# Designing a minibinder against a recombinase catalytic domain

The target, a resolvase/invertase-type recombinase catalytic domain-containing protein from Flavonifractor plautii (possibly one domain of it): MRDKKNRLRVAIYMRVAQKEQCEEAVTAMKSQEAVLEQITQNSGNVIVGRFEDYGSGIDYRRPGLCAALEMVKSGQADALLMKNENRLGRNVSENLRLVAALRKTGRRIFFADNLIW

The starting minibinder, 89 residues long: SLSPYAQRLLELLEQPEPDAEEADRLLEEAARNDPDPRVRRRAARTRARLRRLRARAERARRDPAALERIRIRMFRILQAFIFPLEFHQ

The site combines hydrophobic target residues, including Ile39, Leu96, Phe110, Leu115 and Trp117, with the basic Arg103 and Arg108 and the acidic Glu85. The binder meets it mainly through helix 4, while helix 3 leans against the target's Trp117.

All structures and effects here are computed from a prediction of the interface, and none is measured. Each mutant is compared with the template, the best design so far, and replaces it only by improving on it.

## 1. H88F

Does H88F retain, exceed or fall short of the template's predicted binding? It exceeds it and becomes the template.

His88, in binder helix 4, hydrogen bonds to the target's Ser43, Trp117 and Leu115 backbone. Phenylalanine gives up these bonds and rests against Ser43 and Leu115. Covering this partly hydrophobic surface appears to be worth more than the polar contacts.

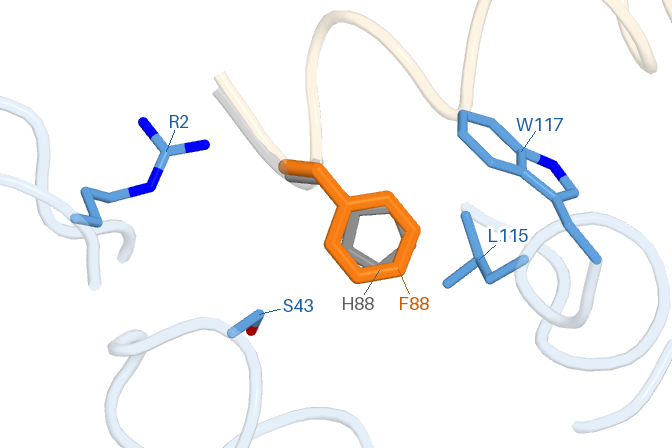
H88F beside target Arg2, Ser43, Leu115 and Trp117, with the old side chain gray, the new one orange and target residues blue. Throughout, dashed lines are the polar contacts of just the one model drawn; a bond that most other predictions lack is treated as absent in the text.

## 2. I70V

Does I70V disrupt the modelled association with the target? No, association is essentially unaffected, and the template stands.

Neither side chain at this helix 4 position makes steady contact with the target, so removing one carbon probably matters little. Binder Arg38 loses its contact with target Trp117 at no evident cost.

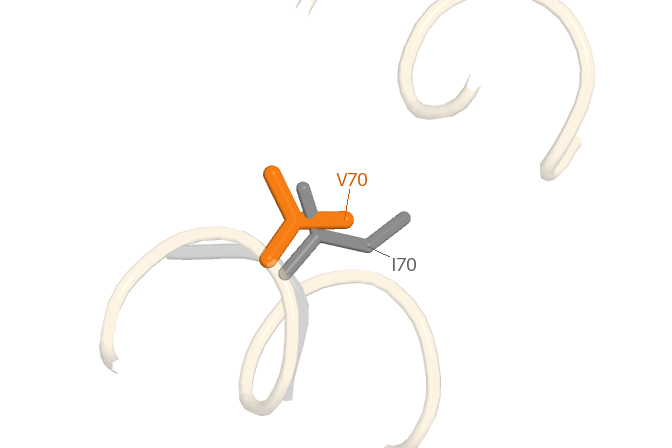
I70V, with no target residue close enough to be drawn.

## 3. Q89I

Would Q89I be expected to bind less well than the template? Yes, far less well.

Gln89, the binder's last residue, only grazes the target's Arg2, yet the isoleucine mutant cannot be placed reliably on the target. An exposed terminus may prefer a polar side chain, but so faint a contact does not explain the loss.

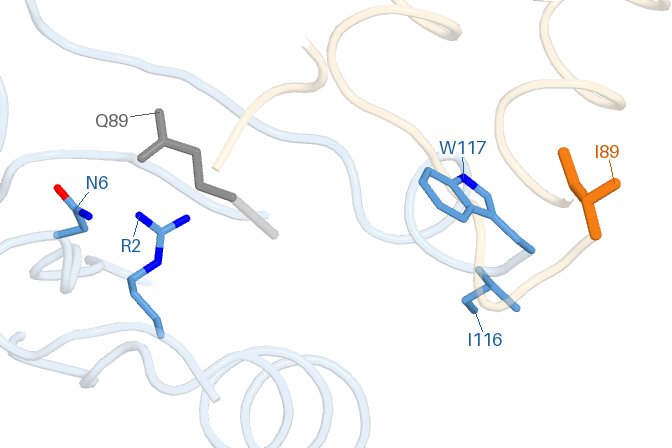
Q89I laid onto the earlier design's pose, near target Arg2, Asn6, Ile116 and Trp117.

## 4. E86V

Does E86V match, surpass or fall below the template in predicted binding? It falls far below.

Glu86, in binder helix 4, forms salt bridges with the target's Arg103 and Arg108, hydrogen bonds to Arg2 through the backbone, and lies against Phe110. Valine keeps only the Phe110 contact. The likely cost is leaving two arginines without their acidic partner.

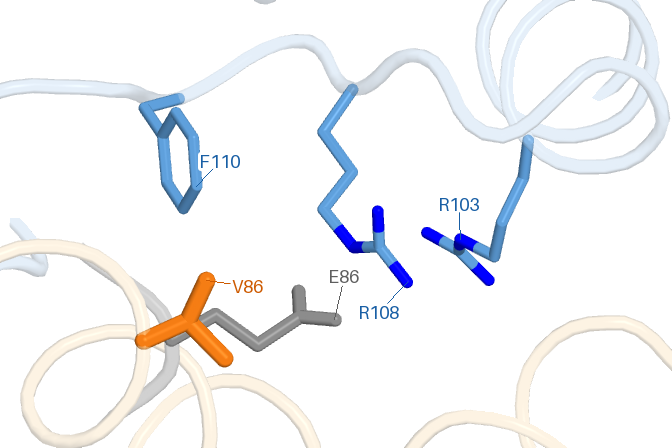
E86V with target Arg103, Arg108 and Phe110.

## 5. A80S

Does A80S disturb the predicted association? Yes, association is weakened.

Alanine and serine at this helix 4 position both touch the target's Asn114, so the contacts offer no explanation. Serine favors helices less than alanine does, which may contribute.

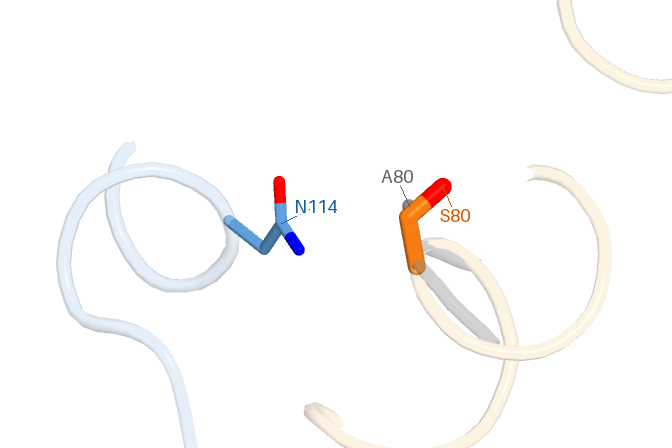
A80S beside target Asn114.

## 6. R76L, E86R and F87M

Would the R76L, E86R, F87M mutant be expected to bind less well? Yes, much less well.

No dependable arrangement of the complex emerges. In the template's helix 4, Arg76 pairs with target Glu85, Glu86 pairs with target Arg103 and Arg108, and Phe87 nestles among target Ile39, Ser43, Phe110 and Leu115. The mutant removes one charge, reverses another and loses an aromatic ring. Any of these could be responsible.

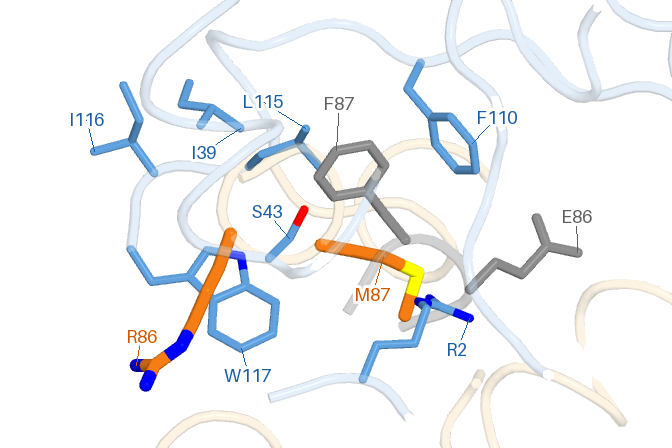
F87M and E86R laid onto the earlier design's pose, near target residues including Ile39, Ser43, Phe110 and Leu115.

## 7. Q79E, F87H and Q89N

Does the Q79E, F87H, Q89N mutant retain, exceed or fall short of the template's modelled binding? It falls far short.

Its position on the target is again uncertain. Binder Gln79 only brushes target Leu96 and Val99, and Gln89 has little contact, so suspicion falls on the polar histidine entering Phe87's hydrophobic pocket. The three mutations cannot be separated, however.

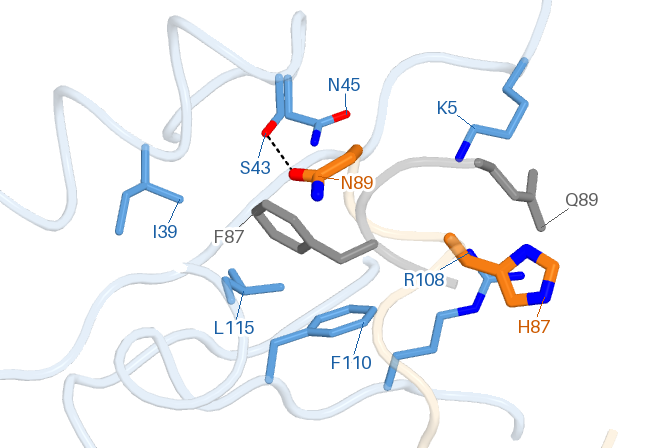
F87H and Q89N near target residues including Ile39, Ser43, Asn45, Phe110 and Leu115.

## 8. L10E

Does L10E disrupt the computed association? No, association is promoted, and this mutant becomes the template.

Leu10, in binder helix 1, hardly reaches the target's Arg103. Glutamate makes a backbone hydrogen bond with Arg103 and a salt bridge with Arg108. Binder Leu13 and Glu14 also gain contact with Arg103, and Glu14 with Lys104, while a few helix 4 contacts lapse. An acid suits this basic patch, though the gain may owe as much to how helix 1 settles as to the charge.

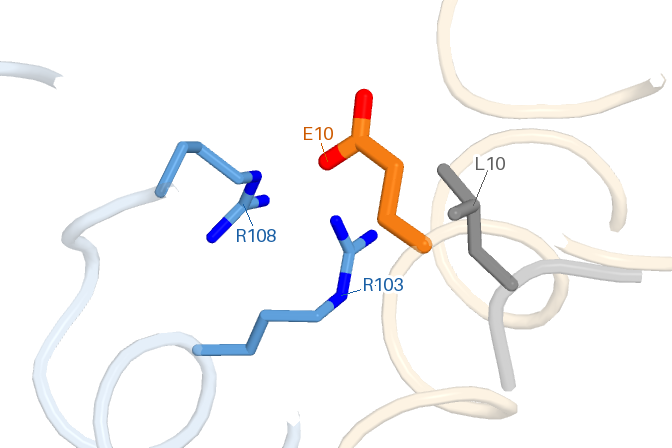
L10E with target Arg103 and Arg108.

## 9. R76M

Would R76M be predicted to bind less well than the template? Yes, far less well.

Binder Arg76 forms a salt bridge with the target's Glu85. Methionine is long but uncharged, and with it the binder finds no reliable placement. This charge pair probably helps fix helix 4 on the target.

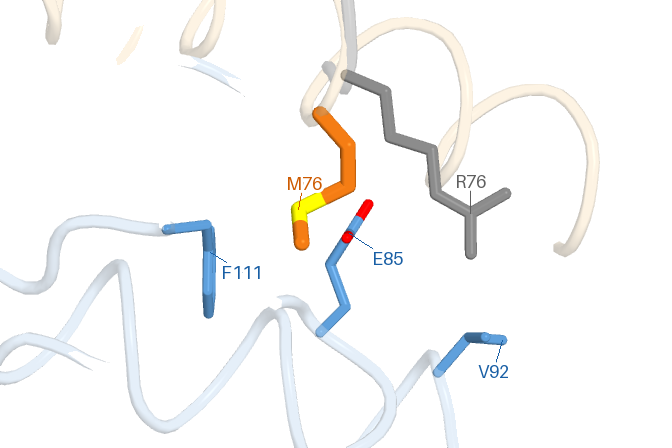
R76M with target Glu85, Val92 and Phe111.

## 10. F75Y

Does F75Y keep, raise or lower the predicted binding? It keeps it about level, so the template is unchanged.

Both rings at this helix 4 position lie against the target's Leu96 and Val99. The ring seems to do the work, with room to spare for a hydroxyl.

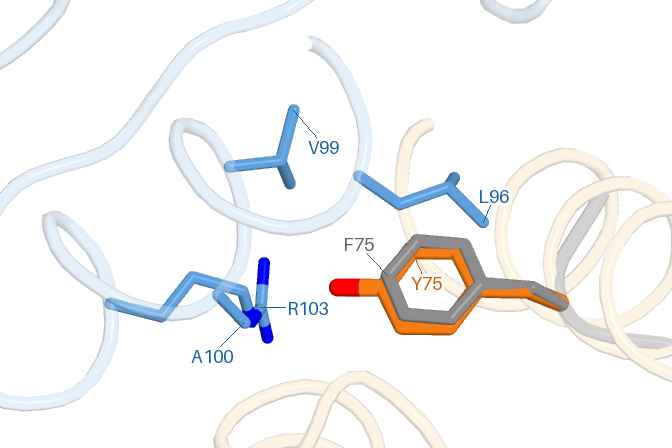
F75Y with target Leu96, Val99, Ala100 and Arg103.

## 11. F83Q

Does F83Q disrupt the modelled association? No, it strengthens it and is carried forward in the template.

Phe83, in binder helix 4, sits against the target's Phe110 and Phe111. Glutamine keeps the Phe110 contact and hydrogen bonds to Asn114 and to the backbone of Ile109 and Phe111. Its amide, both donor and acceptor, apparently satisfies backbone groups on this target strand that a phenyl ring can only cover.

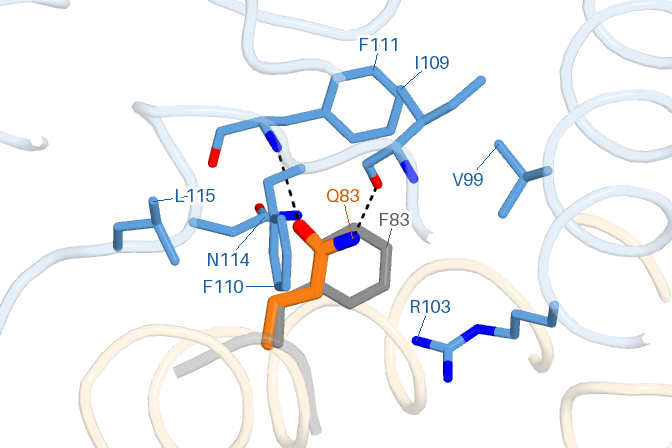
F83Q with target residues including Ile109, Phe110, Phe111 and Asn114.

## 12. F87S

Would F87S be expected to bind less well than the template? Yes, by a wide margin.

Binder Phe87 fills a pocket lined by target Ile39, Thr40, Ser43, Phe110 and Leu115, with a backbone hydrogen bond to Asn45. With the small, polar serine, the model cannot settle on a complex. This single mutation points to Phe87 as a hydrophobic anchor, consistent with the methionine and histidine mutants.

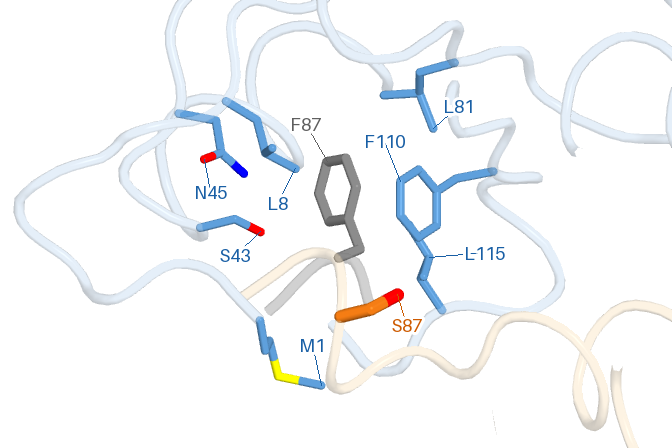
F87S near target residues including Ser43, Asn45, Leu81, Phe110 and Leu115.

## 13. E14A, A80M and I82V

Does the E14A, A80M, I82V mutant equal, exceed or fall short of the template's predicted binding? It falls short.

In binder helix 1, Ala14 still touches target Arg103 and Lys104 but lacks the complementary charge. In helix 4, Met80 presses closer to target Asn114, and Val82, like isoleucine, just skims Arg103. Lost charge or added bulk could matter, but the contacts identify no culprit.

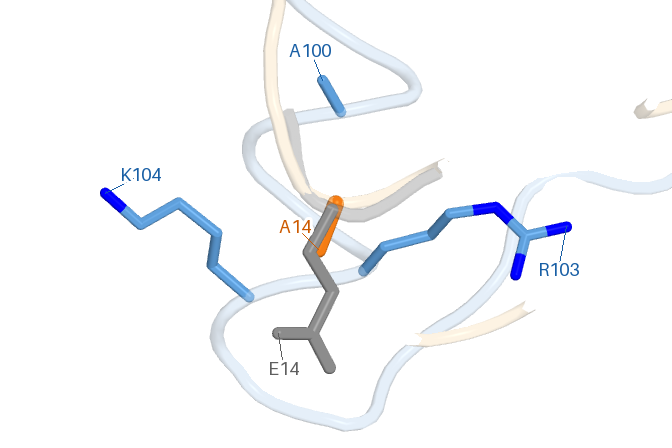
E14A with target Ala100, Arg103 and Lys104.

## 14. I72A

Does I72A disturb the computed association? No, association is about the same, and the template stays.

Ile72, in binder helix 4, rests on the target's Val92 and Leu96, which alanine scarcely reaches. Meanwhile binder Glu68 gains a hydrogen bond to target Ser93, and binder Arg42 and Pro84 meet target Trp117. Either these compensate or the bulk at position 72 contributes little.

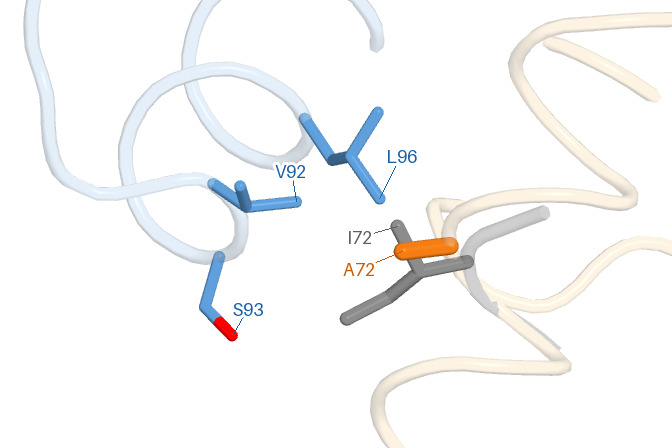
I72A with target Val92, Ser93 and Leu96.

## 15. E14R, R76K and Q83F

Would the E14R, R76K, Q83F mutant be predicted to bind less well? Yes, far less well.

Binder Arg14 brings positive charge to target Arg103 and loses contact with Lys104. Lys76 preserves the salt bridge to target Glu85 but loses Val92. Phe83 forfeits glutamine's hydrogen bonds to the target strand. That reversal undoes an earlier gain and probably contributes, though each mutation's share is unknown.

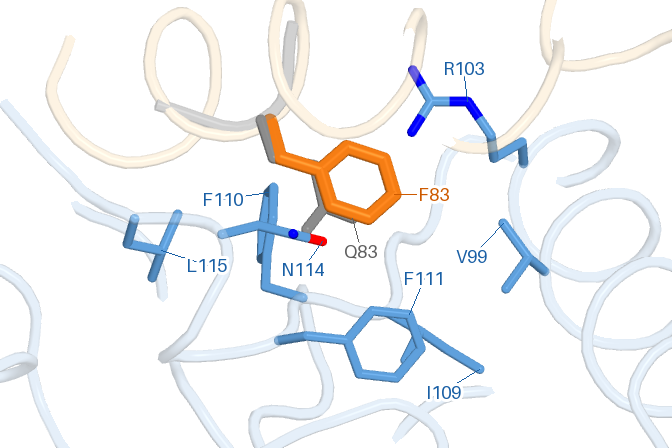
Q83F with target residues including Ile109, Phe110, Phe111 and Asn114.

## 16. E10K, L13Y and P16F

Does the E10K, L13Y, P16F mutant retain, exceed or fall short of the template's modelled binding? It falls short.

Binder Lys10 replaces the salt bridge to target Arg108 with a like charge, although binder Glu14 now pairs with Arg103 and Arg108. Tyr13 keeps leucine's contact with Arg103. In the following loop, Phe16 loses proline's faint contact with target Leu96 and Ala100. Repulsion is a plausible cause, but it is not isolated.

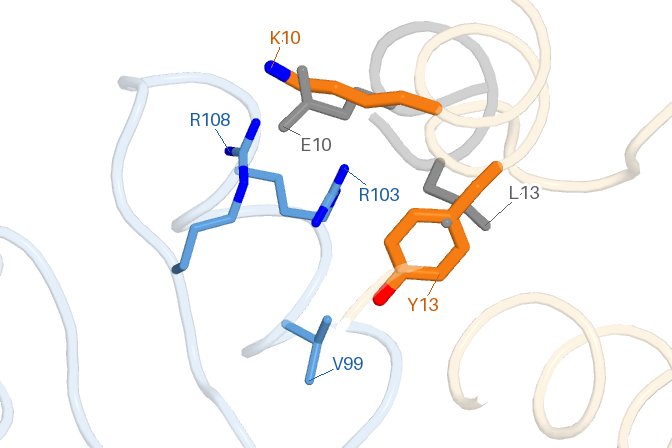
L13Y and E10K with target Val99, Arg103 and Arg108.

## 17. I82K

Does I82K disrupt the predicted association? Yes, severely.

Ile82, in binder helix 4, has only marginal contact with target Arg103. Lysine puts a positive charge near both Arg103 and Arg108, and binder Leu13 and Glu14 lose their contacts with the basic patch. Repulsion is the likely reason: a position with little contact can still do harm.

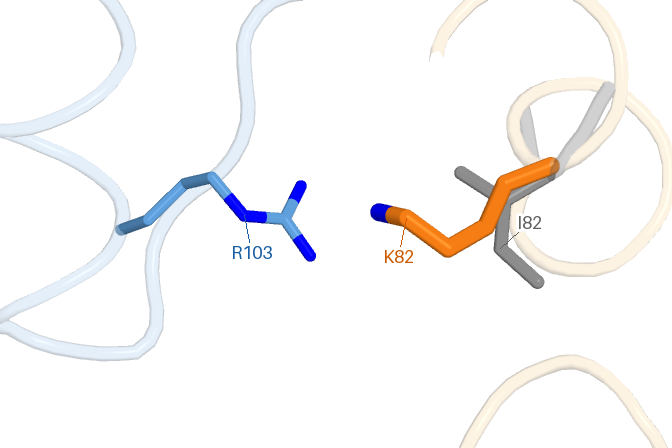
I82K beside target Arg103.

## 18. E10I

Would E10I be expected to bind less well than the template? No, about as well, and Glu10 is kept.

Isoleucine gives up the salt bridge and only grazes target Arg103 and Arg108. Elsewhere, binder Arg42 and Pro84 gain contact with target Trp117. The bridge therefore seems dispensable in this template, and charge alone may not explain glutamate's earlier advantage over leucine.

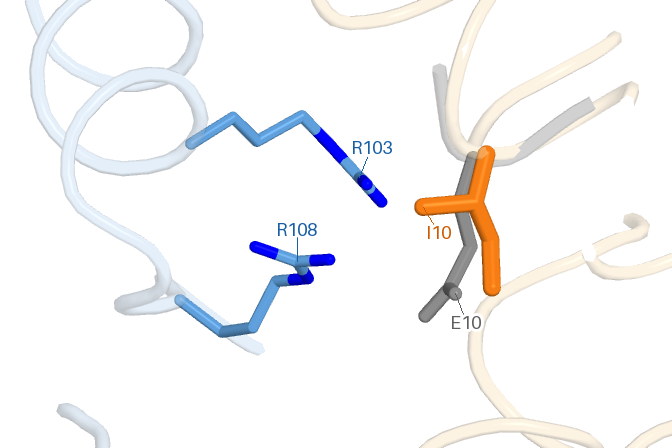
E10I with target Arg103 and Arg108.

## 19. N33H, I72D and Q79N

Does the N33H, I72D, Q79N mutant retain, exceed or fall short of the template's predicted binding? It exceeds it, and all three mutations are kept.

Position 33, in binder helix 2, has no steady target contact before or after. Asp72 keeps contact with target Leu96 but loses Val92. Asn79 trades contact with target Phe111 for a hydrogen bond to Arg103. Binder Arg38, Arg42 and Pro84 also close in on target Trp117. The new hydrogen bond is an appealing explanation, but no single mutation can be credited.

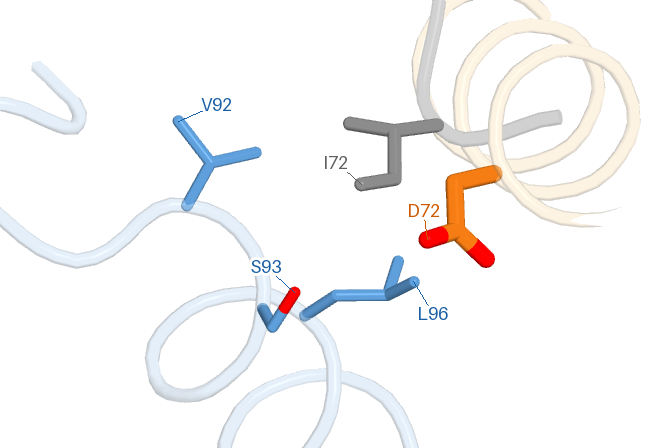
I72D with target Val92, Ser93 and Leu96.

## What this target favors

The best design overall carries L10E, N33H, I72D, Q79N, F83Q and H88F. Its interface is predicted with confidence, and its computed binding is far better than that of the start.

The final sequence: SLSPYAQRLEELLEQPEPDAEEADRLLEEAARHDPDPRVRRRAARTRARLRRLRARAERARRDPAALERIRDRMFRILNAFIQPLEFFQ

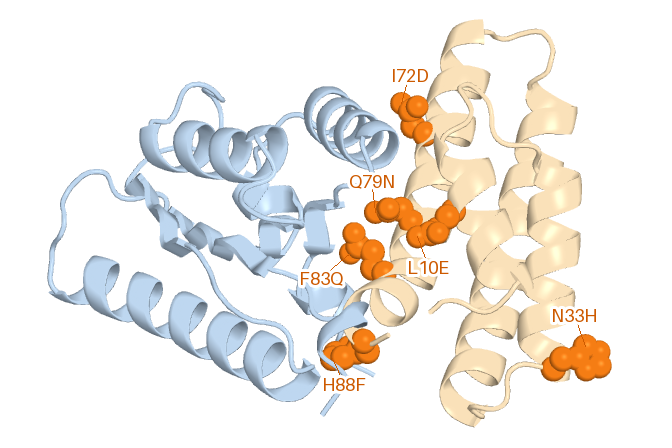
The final complex, with the target pale blue, the binder pale orange and side chains that differ from the start as orange spheres.

The predictions favor an interface carried by binder helix 4. It needs a large hydrophobic side chain at 87, where phenylalanine fills the pocket around target Ile39, Phe110 and Leu115, and does better with phenylalanine than histidine at 88. Gln83 supplies an amide for the target's strand backbone. Arg76 pairs with target Glu85, and Glu86 with target Arg103 and Arg108.

Around this core, either phenylalanine or tyrosine serves at binder position 75. Position 72 tolerates a smaller side chain, and position 10 accepts glutamate or isoleucine. Binder Asn79 bonds to target Arg103 and helix 3 covers target Trp117, though neither contribution is tested alone.

The predictions argue against positive charge facing the target's Arg103 and Arg108, most clearly at binder position 82. They also disfavor removing the charge at 76 or 86, a small polar residue at 87 and, for less evident reasons, serine at 80 or isoleucine at 89.